# Mutating an antibody Fv against a PadR family regulator

The target is a PadR family transcriptional regulator from Lactobacillaceae: MIQDISSQILKGILQGIMLLILDQQPEYGYGLGRKLNDYGLVAIPKGTIYPLLTTMEKRGLIEGRIQSSPAGPDRKYYFITAAGITAKNEFTNEWRQLENVVNKLLDKESKK

The starting binder is an antibody Fv: VH: QITLKESGPTLVKPTQTLTLTCTFSGFSSSLSDIIISWIRQPPGKALEWLASISWNGEKYYNPSLKSRLTVTKDTSKNQVVLTMTNMDPVDTATYYCARAYEGGYAYWGQGTLVTVSS VL: DIQMTQSPSSLSTSVGDRVTITCRASQDIDELLAWYQQKPGKAPKLLIYDVDVLQSGVASRFSGSGSGTDFTFTISSLQPEDVATYFCQQTLERPTTFGQGTKLEIK

Predicted starting complex, target first:
Amino acid sequence: MIQDISSQILKGILQGIMLLILDQQPEYGYGLGRKLNDYGLVAIPKGTIYPLLTTMEKRGLIEGRIQSSPAGPDRKYYFITAAGITAKNEFTNEWRQLENVVNKLLDKESKK
Amino acid sequence: QITLKESGPTLVKPTQTLTLTCTFSGFSSSLSDIIISWIRQPPGKALEWLASISWNGEKYYNPSLKSRLTVTKDTSKNQVVLTMTNMDPVDTATYYCARAYEGGYAYWGQGTLVTVSS
Amino acid sequence: DIQMTQSPSSLSTSVGDRVTITCRASQDIDELLAWYQQKPGKAPKLLIYDVDVLQSGVASRFSGSGSGTDFTFTISSLQPEDVATYFCQQTLERPTTFGQGTKLEIK
């Protein structure tokens, strides 16, 4: 469950993972970090997550809105956009293609 | 560049109503994302959150002061107005308007000292 | 309401020293805590939010740590311009509440 995934692999997939989470519901930066942890991606620094959110917003994949709630203080929540849903779907297709390549190679290893 | 400025009286007599205006500018994004909060600081004491208003009109008040507070907006002037009734000498404080960004109040007005005395 | 208690109430130390200020919440606030600097006659300045994230333009000598109820603010090497009052804020729930402050002076 707890994974120490290399930083280079993580950087290549983290945007896609964050889009998958935000497609389920909007989140603020700290809340998104907690959801990543709940899925087993522990110890991802806020210094990685927060700049990526800024980059994703500048690219139009997500939109930040200051939102108030009766239970909590004002927070910047991130909402996936139509462009973000497209990027999420592209990531999903790319991941499944990569998964198939890796699985074929792993199957050949087991036949040795 | 985001700016906020408080305006209103600096001296109020006990029992009078205080009216303060926050004028803001420099927001390049949608006004629907703007939430303005009023926060006061008695001399030498902690900050106390009073009220917030979103540009879509949602309002929130500190429960300890709710019966005395009203916050409103004037979208044509980029202004938020705080009204506080039945002022008392203990309400002497510097009053700020502020806006939250990413988990804290990153934007503050300069503050206005309001003194309540006979 | 969540009460925020700071320690110490005042602190006097030398340029170049490490400064540590603590803040305690009356209940678990996770990492939803901010730190501010306030100089006399000025509005507060946000330094740190979500415990340890520096606000844009804030010097790297400022840092924060903690979770739950106990939090620490640190200046790694005190500079003359750091003379101010410092205070924390819980951002978990409304009403958002602030610590009473720690006055920092130079000997």

The site centres on the target's S68–D74 loop and its flanking strands, which carry R65, I66, Q67, R75 and K76. Helices contribute Y30, K46 and Y50. Binder residues are labelled VH or VL, and unlabelled residues are the target's. Numbering is sequential along each chain, without an antibody scheme. All structures and binding effects here are computed; none is measured.

## Step 1. VL Y49G/L92Q

The predicted effect of VL Y49G/L92Q on binding, judged against the starting design, is a reduction. The framework residue VL Y49 originally rests against Y50, while VL L92 only grazes the loop. The variant cannot be placed reliably, so the missing aromatic ring is just a plausible cause.

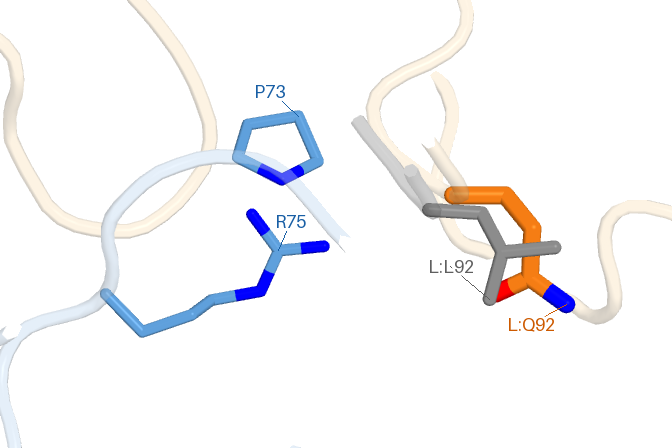
VL L92Q near P73 and R75, with the old side chain gray, the new one orange and target residues blue. In every panel, a dashed line is a polar contact in that particular model; only those that persist from model to model count as bonds in the text.

## Step 2. VL E31I/E93M

With VL E31I/E93M in place, the binder is predicted to hold the target more loosely. VL E31 lies against Y30 and pairs with K46, whereas VL E93 hardly reaches the loop. No dependable complex emerges, but isoleucine could not keep that salt bridge.

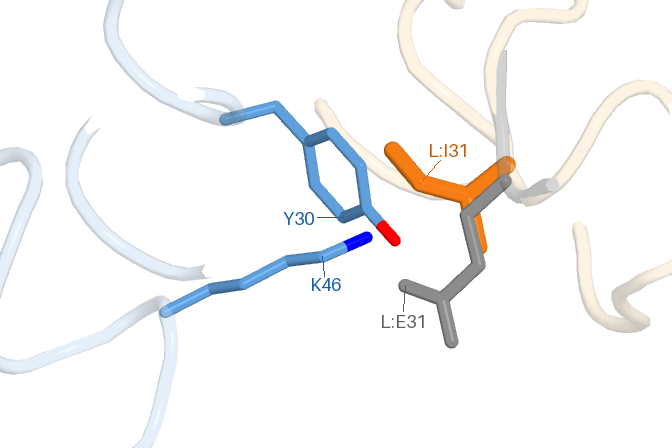
VL E31I beside Y30 and K46.

## Step 3. VH A100I/E102W and VL E31Y/R94T

With VH A100I/E102W and VL E31Y/R94T, predicted binding falls sharply. VH A100, next to D74, grows larger, and the acids pairing with K76 and K46 disappear. So does VL R94, which hydrogen-bonds to the backbone of S69 and G72. These polar losses may add up, though the variant's placement is uncertain.

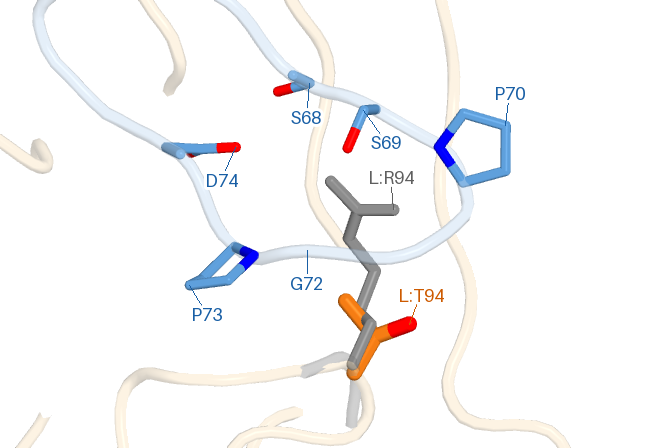
VL R94T, overlaid on the earlier pose, with S68–P70 and G72–D74.

## Step 4. VH I35V/A100V/Y101G/E102D

VH I35V/A100V/Y101G/E102D greatly strengthens predicted binding and replaces the starting design as the running best. VH V100 reaches I66 and R75 as well as D74, while VH V35 keeps I66 and D74 but leaves Q67 and S68. VH G101 gives up the tyrosine's hydrogen bond to K76, and VH D102 retains the salt bridge there.

Elsewhere, VH S52 gains a hydrogen bond to D74, and R75 exchanges bonds with VL D50 and VL T91 for a backbone hydrogen bond with VL L92. The reshaped CDR-H3 may seat better, but no single mutation can be credited.

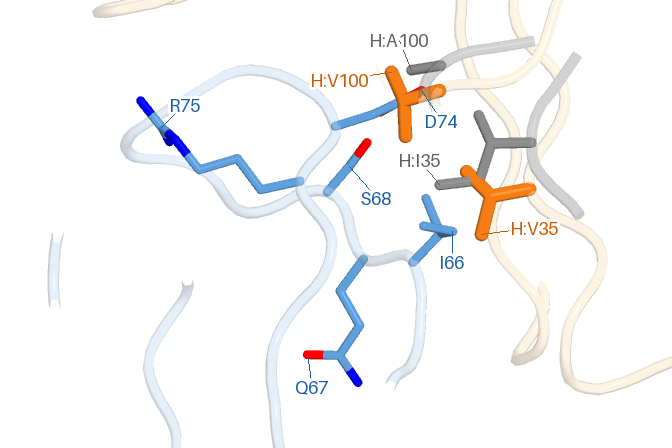
VH I35V/A100V among I66, Q67, S68, D74 and R75.

## Step 5. VH S52K and VL R94Y

Assessed for binding, the variant with VH S52K and VL R94Y is predicted to be weaker than the running best. VH K52 turns a hydrogen bond with D74 into a salt bridge and also bonds to S68. VL Y94 bonds to D74 but abandons the backbone of S69, P70 and G72, and VH S37 loses its bond to D74. The new interactions apparently fail to repay these losses.

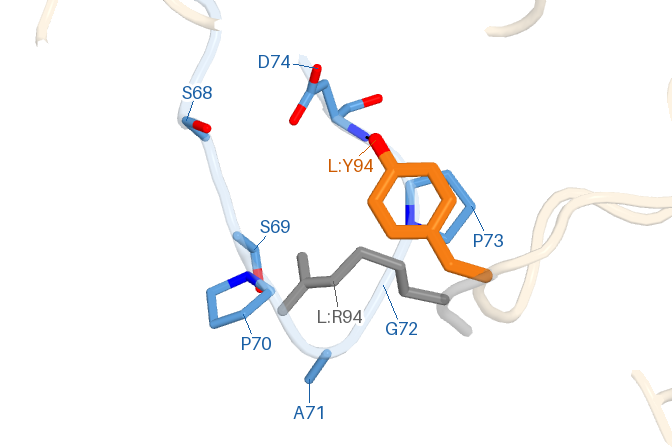
VL R94Y along the S68–D74 loop.

## Step 6. VH W55Y/G101Y/D102E and VL L92Y

Set against the running best, VH W55Y/G101Y/D102E with VL L92Y is far inferior in computed binding. VH Y55 meets Q67, and the restored VH Y101 and VH E102 engage K76 closely. However, R75 loses its contact with VH V100 and its backbone hydrogen bonds with VL positions 91 and 92. Together with step 4, this suggests that smaller CDR-H3 residues fit better here, even with less contact of their own.

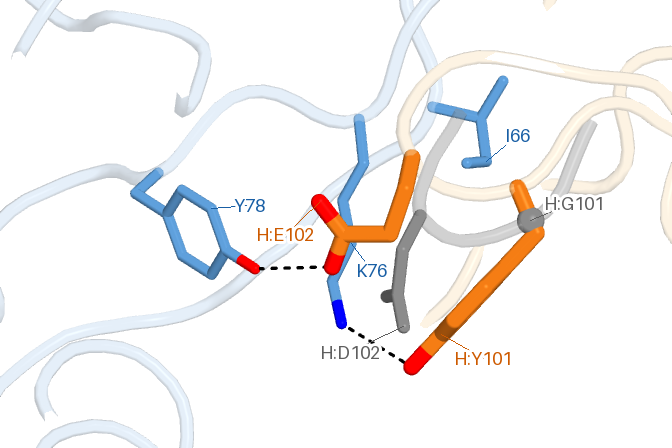
VH G101Y/D102E with I66, K76 and Y78.

## Step 7. VH R99L/Y105W

The modelled effect of VH R99L/Y105W is a reduction in binding. VH R99 leans on I66 and VH Y105 brushes D74, but neither replacement keeps a consistent contact. D74 also loses its hydrogen bonds from VH S37 and VH S52, perhaps leaving its carboxylate less well satisfied.

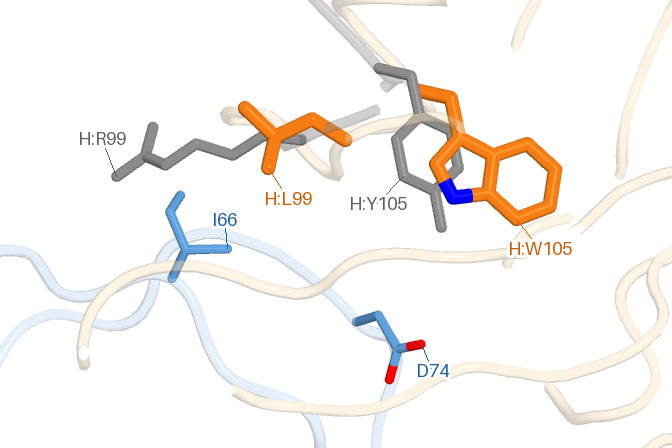
VH R99L/Y105W with I66 and D74.

## Step 8. VH W55F and VL D30F

Once VH W55F and VL D30F are introduced, the binder is predicted to bind more tightly, and both are carried forward. VH position 55 goes from marginal contact with I66 and Q67 to no stable contact. VL F30 sits against Y30, as the aspartate did. An aromatic neighbour may suit that tyrosine better, but the contacts do not settle the cause.

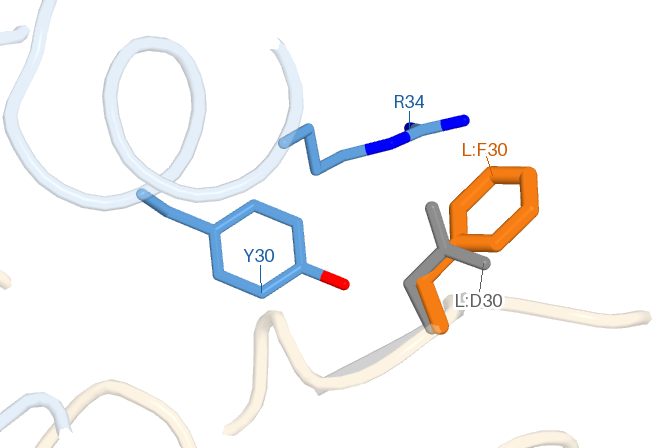
VL D30F with Y30 and R34.

## Step 9. VL V53E/L92K

With VL V53E/L92K, expected binding drops steeply. VL E53 touches K46 and Y50 just as valine did, and VL K92 preserves the backbone hydrogen bond with R75. The contacts therefore leave the result unexplained; one possibility is the cost of partly burying a carboxylate against Y50.

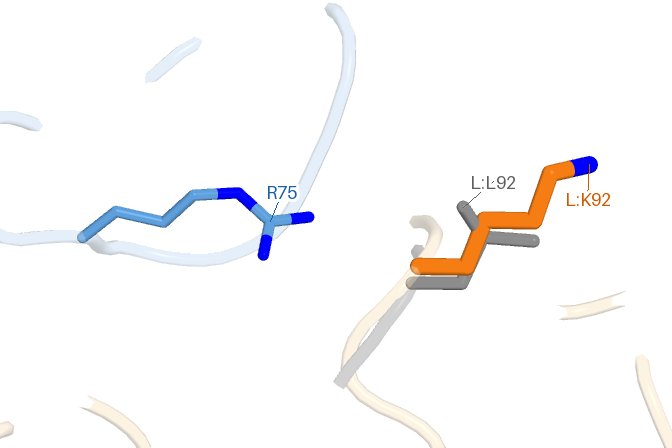
VL L92K beside R75.

## Step 10. VH S30H/D33L and VL E93Y/T96W

VH S30H/D33L with VL E93Y/T96W greatly weakens predicted binding. VH H30 and VL Y93, like their predecessors, make little or no contact. VH L33 now lies against R65, and VL W96 against P73 and D74. Meanwhile D74 gains a salt bridge with VL R94 but parts from VH V35 and VH S37, suggesting that added bulk disturbs its seating.

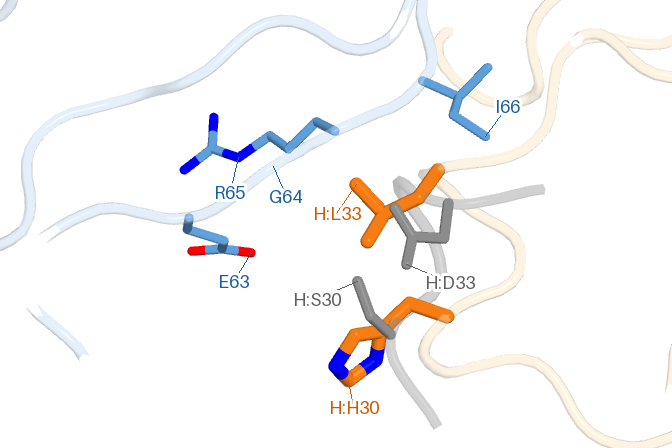
VH S30H/D33L with E63, G64, R65 and I66.

## Step 11. VL L32D/R94I

On assessment, VL L32D/R94I is predicted to bind far less strongly than the running best. VL D32 trades the leucine's contact with Y30 for a salt bridge to R75. VL I94 still touches the loop, but its side chain cannot donate the arginine's hydrogen bonds to the backbone. Either loss could be responsible.

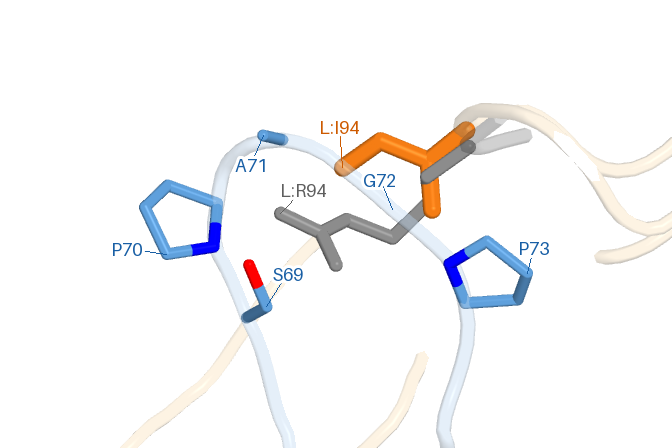
VL R94I along S69–P73.

## Step 12. VH Y60L and VL Y49R

Compared with the running best, VH Y60L with VL Y49R proves far inferior in modelled binding. VH L60 keeps S68 and P70 but loses S69. VL R49 stays against Y50 while bringing a positive charge close to R75. Repulsion may contribute, despite new salt bridges to R75, as may another separation of D74 from VH V35 and VH S37.

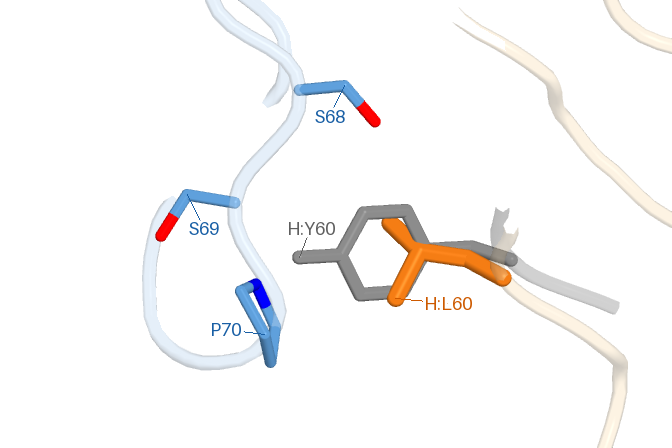
VH Y60L with S68, S69 and P70.

## Step 13. VH S52Y and VL L92K

The predicted effect of VH S52Y with VL L92K is an improvement in binding, giving a new running best. VH S52 by now only skims S68 and D74; tyrosine covers D74 and hydrogen-bonds to both the side chain and backbone of S68. Nearby, VH S54 meets Q67, and VH F55 gains contact with R65 and a main-chain hydrogen bond with I66, although VH Y60 releases S69 and P70.

VL K92 keeps the backbone bond with R75. Its presence here casts suspicion on VL V53E in step 9, but neither step isolates a mutation.

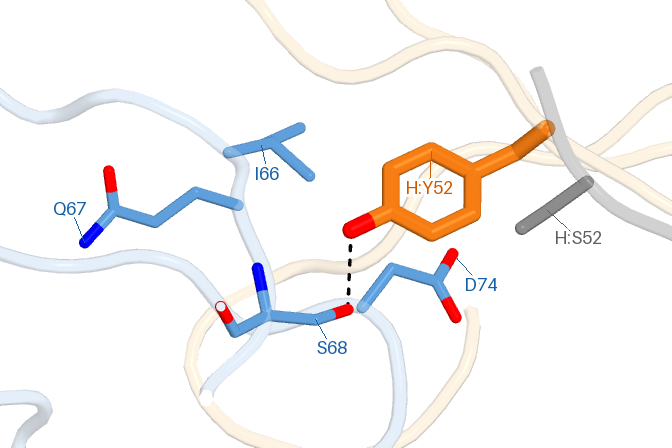
VH S52Y with I66, Q67, S68 and D74.

## Step 14. VH Y52S/F55Y and VL F30D/K92Y

With VH Y52S/F55Y and VL F30D/K92Y installed, the binder is expected to bind much more loosely. VH S52 forfeits the bonds to S68, and VH Y55 loses the phenylalanine's hold on R65, I66, Q67 and F79. VL Y92 maintains the backbone bond with R75. VL D30 forms a salt bridge with R34, which seemingly cannot offset the disengagement of CDR-H2.

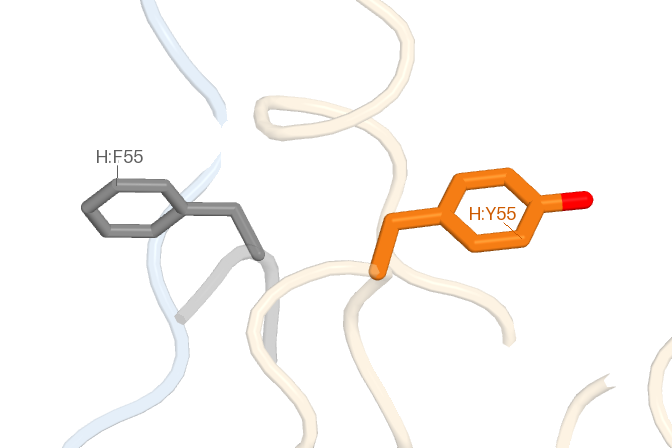
VH F55Y, with the old binder overlaid on the new pose and no target residue near enough to draw.

## Step 15. VH Y105K and VL Y49W/E93L/R94V

With VH Y105K and VL Y49W/E93L/R94V, computed binding goes far down. Beforehand, VH Y105 hydrogen-bonds to D74, VL Y49 rests on Y50, VL R94 grips the loop backbone, and VL E93 is peripheral. The variant yields no trustworthy pose, so blaming lost hydrogen bonds remains an inference.

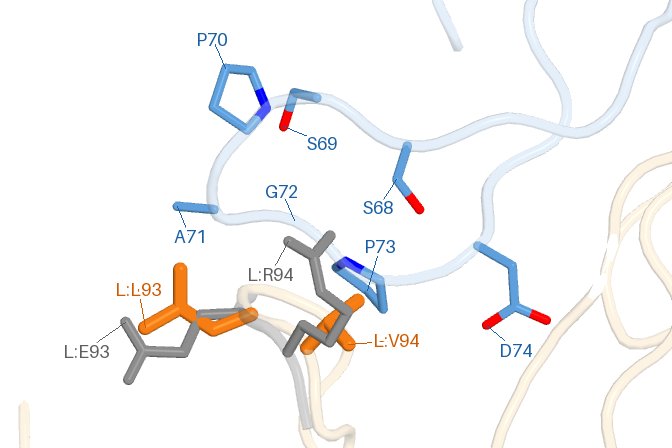
VL E93L/R94V, overlaid on the earlier pose, along S68–D74.

## The resulting design and the target's preferences

The best design overall comes from step 13 and carries VH I35V/S52Y/W55F/A100V/Y101G/E102D and VL D30F/L92K. Its interface is confidently modelled, and its predicted binding is far better than at the start.

Its sequence is: VH: QITLKESGPTLVKPTQTLTLTCTFSGFSSSLSDIVISWIRQPPGKALEWLAYISFNGEKYYNPSLKSRLTVTKDTSKNQVVLTMTNMDPVDTATYYCARVGDGGYAYWGQGTLVTVSS VL: DIQMTQSPSSLSTSVGDRVTITCRASQDIFELLAWYQQKPGKAPKLLIYDVDVLQSGVASRFSGSGSGTDFTFTISSLQPEDVATYFCQQTKERPTTFGQGTKLEIK

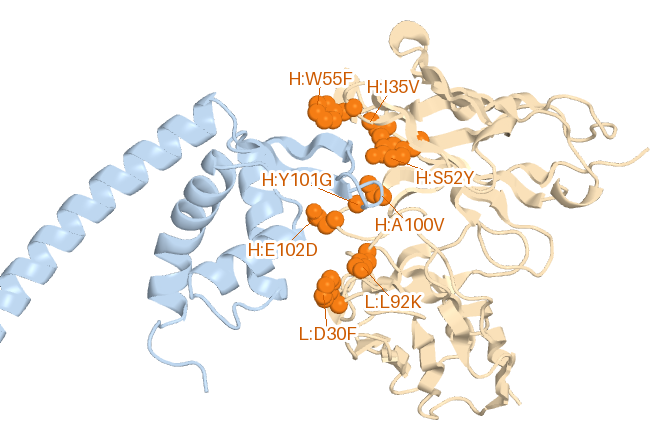
The final complex, with the target pale blue, the binder pale orange and side chains that differ from the start as orange spheres.

Because mutations always come in groups, preferences at single positions are inferred. At the target's loop, the predictions favor arginine at VL 94 to bond to the backbone, tyrosine at VH 52 to reach S68, and hydroxyls at VH 37 and VH 105 for D74. Along the strands, they favor phenylalanine at VH 55, valines at VH 35 and VH 100 joining VH R99 around I66, and the compact pair VH G101 and VH D102. On the helical patch, they favor aromatic or aliphatic residues at VL 30, 32, 49 and 53 near Y30 and Y50, with acids at VL 31 and VL 52 for K46.

The predictions disfavor variants that replace VL R94, crowd D74 from VL 96, or put a charge at VL 32, 49 or 53. An added salt bridge is a poor guide, since several variants gain one and are still predicted to bind more weakly.